User: A glutamate sits among prolines in one loop of my target, the phosphatidylglycerol/phosphatidylinositol transfer protein from Mucoromycotina. What would suit a site like that?

Target: MRLWVVLALVAYASALPVQDFFGGTIQSESITICGTEDDLLSIEHINLYPDPPVKGETLSVDFKGYLKETVEEGAYVDVLVKYGVVKILQKRFDLCEQAGQVNKSCPVEKGDFTIDKDVDLPKEIPPGRYTVNARVMTKDNEQITCINGLVNFPR

Starting minibinder: SNNSSGGSFILFFIAIIMVITALIVAESDDVDDEIIEYALRALDSAKKIAKKNGIDDPDFRKAVEKAEKIAKKKKSS

Backbone model:
Amino acid sequence: MRLWVVLALVAYASALPVQDFFGGTIQSESITICGTEDDLLSIEHINLYPDPPVKGETLSVDFKGYLKETVEEGAYVDVLVKYGVVKILQKRFDLCEQAGQVNKSCPVEKGDFTIDKDVDLPKEIPPGRYTVNARVMTKDNEQITCINGLVNFPR
Amino acid sequence: SNNSSGGSFILFFIAIIMVITALIVAESDDVDDEIIEYALRALDSAKKIAKKNGIDDPDFRKAVEKAEKIAKKKKSS
């Protein structure tokens, strides 16, 4: 087999969804899912309007998924935010304490799960590359979901 | 399903990120006046977000004051 035929096959294979090896299915330009099919929340879509987000504009988030098991009190979210390579926030949040922010309450019942939320982004967000990892867990340390965000704010 | 009254924690979270980022910028050795001005504007915006959402956290205020002092000192040096 000729060498350039092998190179062509490698190039063709690398056009496959490499994101599955790096932790998720791409749902938008700014959002990837870093979870697995064993996650308790099966994500149908996460849509951002605009995508990528624009500072000084309203960001609309449209989330749809399916929750395989009821989520009870004691669930948590581990959040890591970086500015460039520098960790600027690493904190665990109680999920049920924050659920009211999206008009949810615990227990979050098994079944169809939707969030529609608008956030007014301030225009004074310092320019740079921001990454966010959010890992959502039950009280028994079973993964509900894992989401990565990547946003570059110019200027 | 709203929407409106449920937004204060998310905006406060953004304000905290803005303050911490502004501190990192203000403490950096290789910043020019334009970047310091961005940091000062970010801090002012973070204060307004906290006030608009009824957030009166002493640790937040102390962090903002520290960052402003550092940034203003670099601007005048």

Expert: We can compare each round of edits with the working design, the best so far. Every structure and binding outcome here comes from prediction rather than measurement.

User: What does F9I/S45R do?

Expert: F9 is in binder helix 1 and S45 in helix 2. Their partners are unknown because the starting design has no reliable placement on the target. The pair ranks worse, and no contacts explain why.

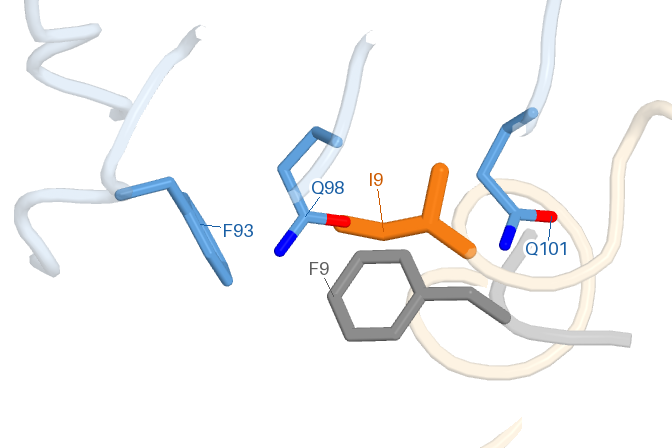
F9I beside target F93, Q98 and Q101, with the old side chain gray, the new one orange and target residues blue. In every panel, a dashed line is a polar contact in that particular model; the description keeps to bonds found in a majority of the models.

User: And I10F/T21P?

Expert: These helix 1 edits are predicted to bind worse, with placement still uncertain. Proline lacks the backbone NH that helices use for hydrogen bonding, a possible cause.

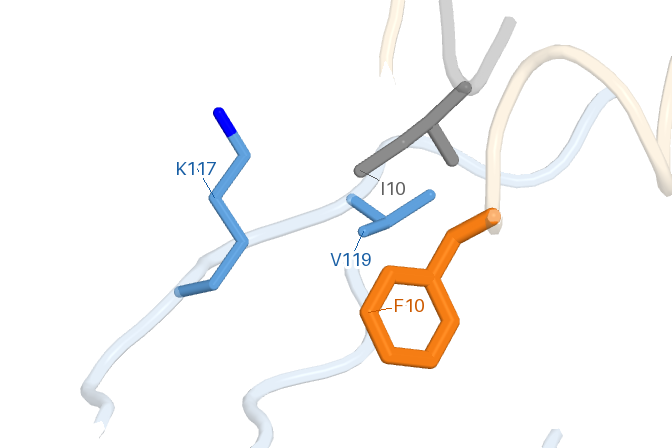
I10F beside target K117 and V119.

User: What about F9I/T21P?

Expert: Helix 1 loses an aromatic ring and takes a proline. This also ranks worse, without a dependable pose to separate the two effects.

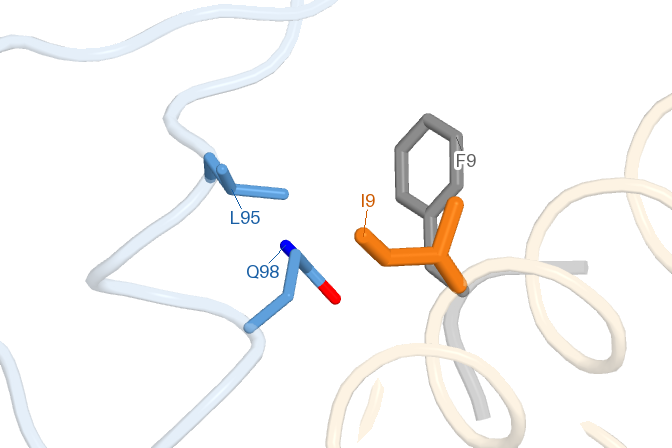
F9I near target L95 and Q98, with the old binder overlaid on the new pose.

User: How does F13I/I14L fare?

Expert: Both helix 1 positions stay hydrophobic but change shape. Predicted binding is worse, and the unsettled placement offers no reason.

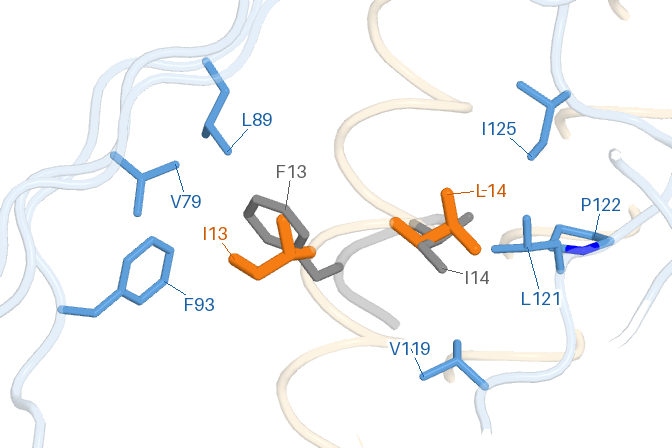
F13I/I14L near target L89, F93 and P122.

User: And G7K/S45N?

Expert: Adding a charge to helix 1 and an amide to helix 2 ranks worse. Contacts remain unresolved.

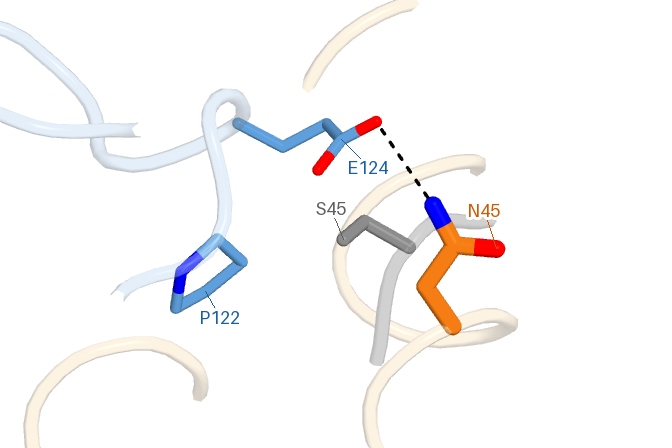
S45N beside target P122 and E124.

User: What of G7S/T21I?

Expert: In helix 1, glycine gains a side chain and threonine trades its hydroxyl for hydrocarbon. The design ranks worse for no visible reason, so the start remains the working design.

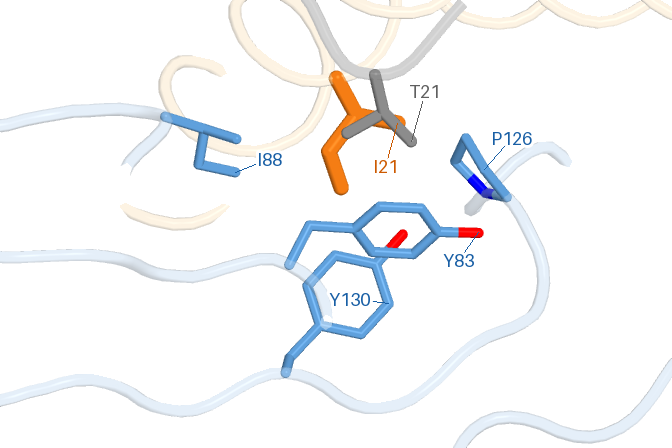
T21I among target Y83, I88, P126 and Y130.

User: What happens with F13I/I16K?

Expert: Neither helix 1 residue has known partners beforehand. The pair is predicted to bind better and becomes the working design. Binder I13 now lies against target L9 and F93, while K16 sits near target K91, a like charge unlikely to help. Lysine may favor one orientation by interrupting a greasy surface, but neither edit is tested alone.

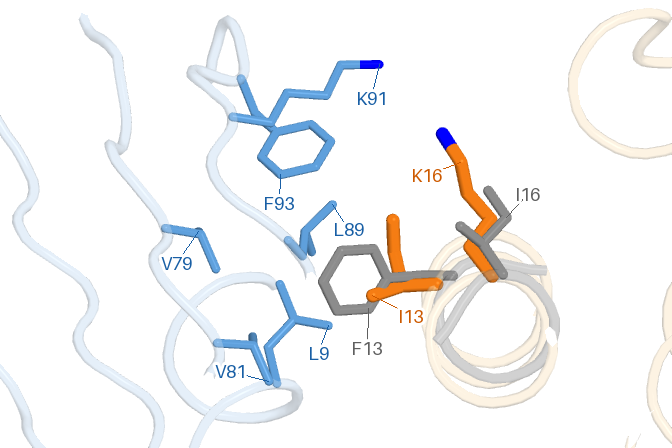
F13I/I16K near target L9, K91 and F93.

User: And G7I/R41Y?

Expert: Binder G7 has no lasting contact, and R41, in helix 2, grazes target E124. This ranks far worse, and the pose becomes uncertain. Losing a positive charge near the glutamate may matter, as may added bulk at position 7.

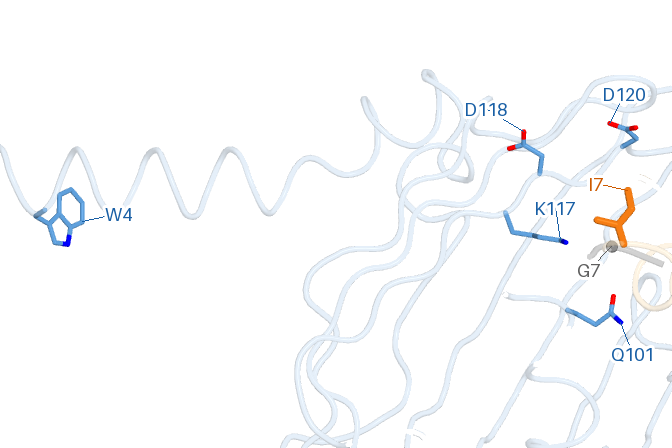
G7I near target W4, Q101 and K117.

User: What about I14M/Y38R?

Expert: Binder I14 rests on target P122, and Y38, in helix 2, on target P127. Predicted binding is far worse, with no reliable placement. Those prolines plausibly prefer a compact hydrophobe and an aromatic face to two flexible chains.

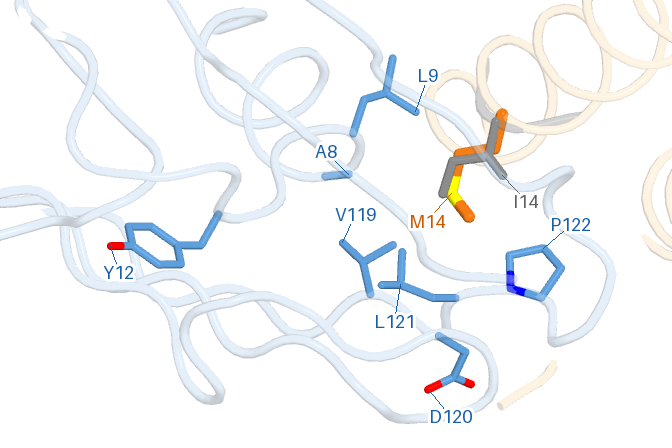
I14M near target Y12, V119 and P122.

User: And M18Y/I49E?

Expert: Binder M18, in helix 1, spans target P122, E124, I125 and P126, while I49, in helix 2, meets P122. The pair ranks far worse and has no settled pose. Tyrosine may crowd the loop, and glutamate may be repelled by target E124.

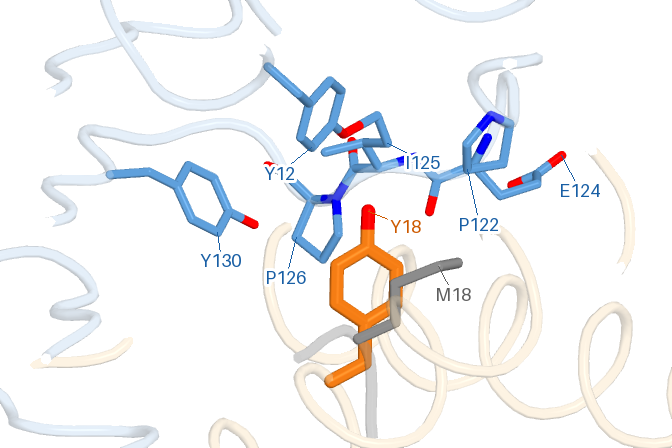
M18Y beside target P122, E124, I125 and P126.

User: What does I10F/F12Y do?

Expert: In helix 1, I10 touches target V119, and F12 has no steady partner. This ranks better and is carried forward. F10 reaches target Q101, V102 and K117 as well as V119, while binder Y12 stays free. Binder Y38 adds a hydrogen bond to target K55 and contacts with E124 and P126. The ring at position 10 probably fills more space, which suggests proline was the trouble in round 2.

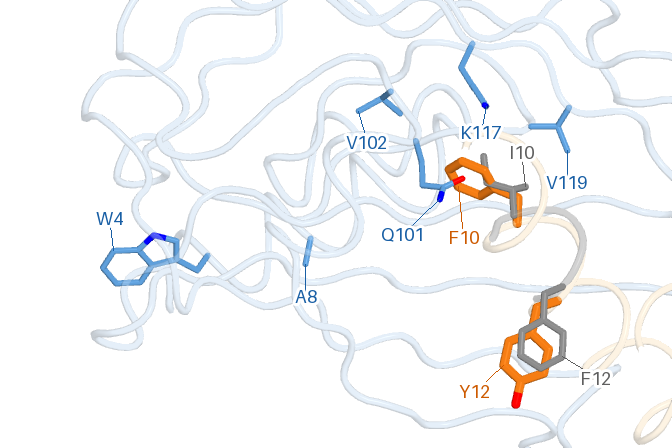
I10F/F12Y with target Q101, V102, K117 and V119.

User: And V25I/S28R?

Expert: V25, in helix 1, only brushes target Y83, and S28, in the following loop, has no stable contact. The result is predicted to bind far better and becomes the working design. I25 sits against target Y83 and P126, while R28 finds no partner, so isoleucine's extra carbon is the likelier contributor. Binder I35 gains target P127, and Y38 trades its recently gained contacts for target R155.

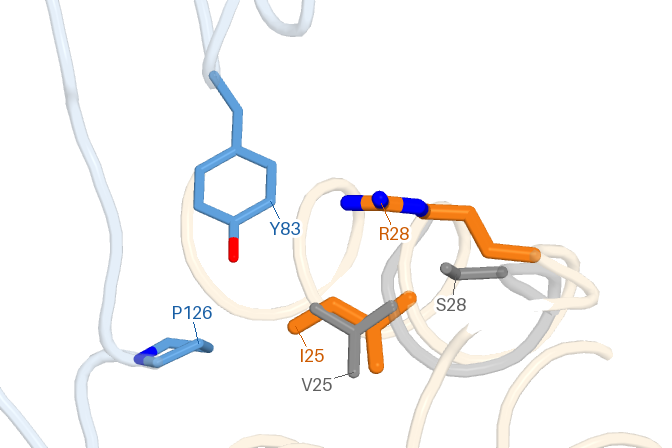
V25I/S28R with target Y83 and P126.

User: How about F60L/A71L?

Expert: Both lie in helix 3, off the interface. The design ranks about the same and is not kept. Neither leucine engages the target, which may be why, though binder I35 moves from target P127 to R155.

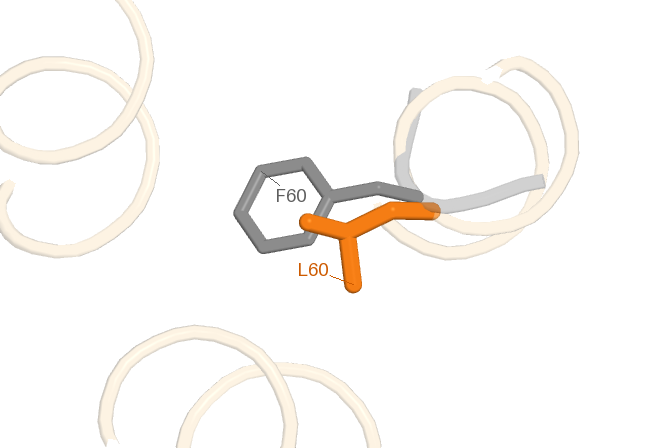
F60L, with no target residue close enough to draw.

User: And M18L/T21P?

Expert: Binder M18 meets target P122, E124 and I125, and T21 nestles among target Y83, P126 and Y130. This ranks far worse. L18 keeps those partners, but P21 retains only P126. The pose shifts, separating binder I13 from target F93 and binder I17 from target V81, perhaps because proline distorts helix 1.

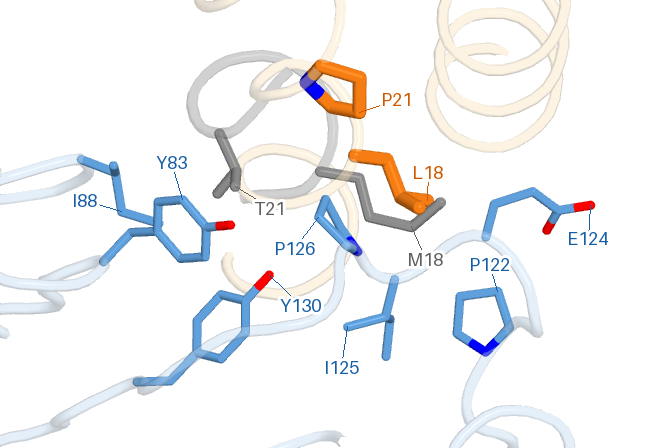
M18L/T21P near target Y83, P122, P126 and Y130.

User: What of T21P/S45R?

Expert: T21 has those same three partners, and binder S45 hydrogen-bonds to target E124. Predicted binding is far worse. R45 touches E124 without that bond, despite its opposite charge. P21 keeps threonine's partners and adds target I88, but the pose shifts and binder I25 loses both its contacts. Either edit could be responsible.

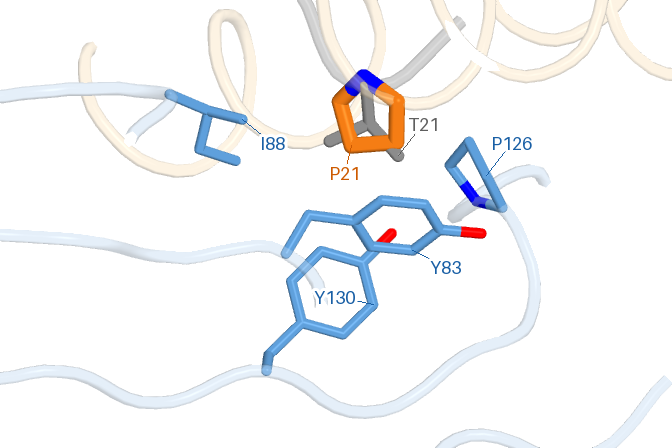
T21P among target Y83, I88, P126 and Y130.

User: And S5A/M18L?

Expert: S5, early in helix 1, skims target Q101, and M18 lies along the target's proline-rich loop. The pair ranks far worse. A5 still skims Q101, but L18 misses target E124, and binder I49 loses target P122. Branched leucine probably follows the loop less well than slender methionine.

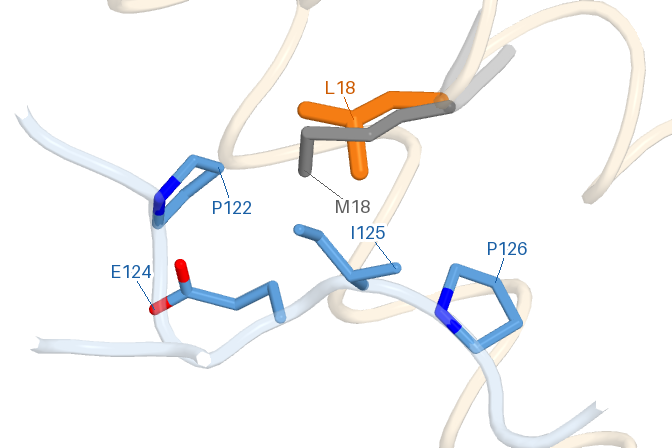
M18L beside target P122, E124, I125 and P126.

User: What about T21P/S77Q?

Expert: T21 meets the two target tyrosines and P126, while S77, the binder's tail, has no steady partner. This is predicted to bind far worse. Q77 stays free and P21 adds target I88, yet binder F9, I17 and I25 lose target Q101, V81 and Y83 respectively. Losses along the whole helix again suggest backbone distortion.

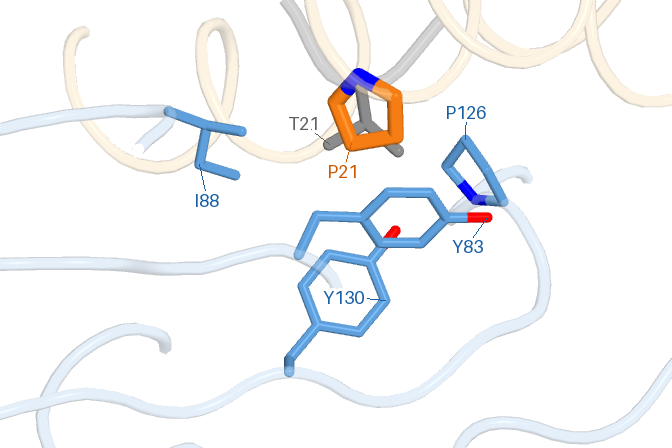
T21P with target Y83, I88, P126 and Y130.

User: And I14H/R41K?

Expert: Binder I14 covers target P122, and R41 lightly touches target E124. The design ranks far worse. H14 keeps P122 and hydrogen-bonds to target Y12, and K41 behaves much like arginine. However, binder I17 loses target Y130, and M18 loses target I125. The new bond apparently cannot repay the disturbed hydrophobic packing.

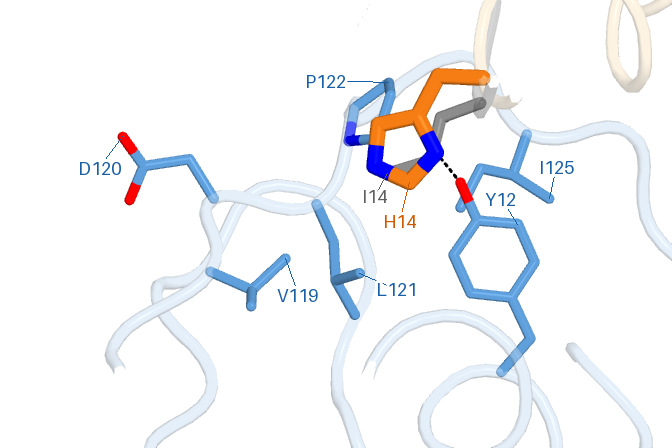
I14H near target Y12, P122 and I125.

User: What does M18E/A42Y do?

Expert: M18 contacts target P122, E124 and I125, and A42, in helix 2, sits against target P126. Predicted binding is far worse, with no trustworthy pose. Likely causes are a buried negative charge beside target E124 and a ring too large for alanine's space.

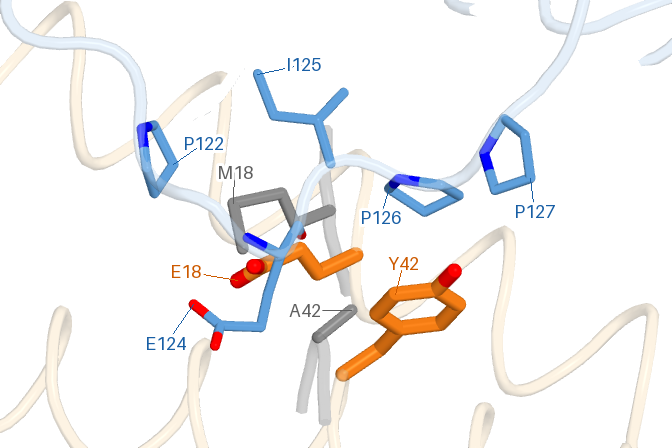
M18E/A42Y beside target E124, P126 and P127.

User: Which design comes out best, and what does this target want?

Expert: The round 12 design, carrying I10F/F12Y/F13I/I16K/V25I/S28R, ranks far better than the start and has a confidently predicted interface.

Final design: SNNSSGGSFFLYIIAKIMVITALIIAERDDVDDEIIEYALRALDSAKKIAKKNGIDDPDFRKAVEKAEKIAKKKKSS

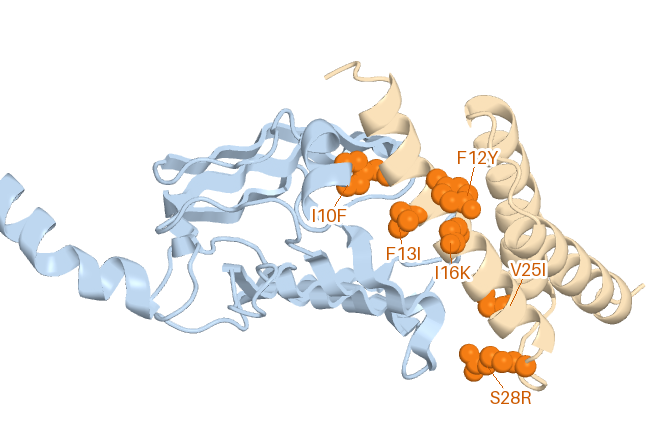
The final complex, with the target pale blue, the binder pale orange and side chains changed from the start as orange spheres.

The predictions favor a continuous, mostly hydrophobic face on helix 1. At one end are aromatics, with F9 on target F93, Q98 and Q101, and F10 on target V102, K117 and V119. Isoleucines at binder positions 13, 17, 20, 24 and 25 cover target F93, V81, I88, V86 and Y83, with small T21 between target Y83 and Y130.

Around the target's proline-rich loop, they favor hydrophobic I14, I35 and I49, flexible M18, aromatic Y38 and small A42 on the binder. Polar contacts complete the site: binder S45 hydrogen-bonds to target E124, and binder D32 and E34 form salt bridges with target R155.

They disfavor proline at binder position 21, replacements for I14 or M18, and added charge or bulk against the target's prolines. Since all edits come in pairs, each single-position preference remains an inference.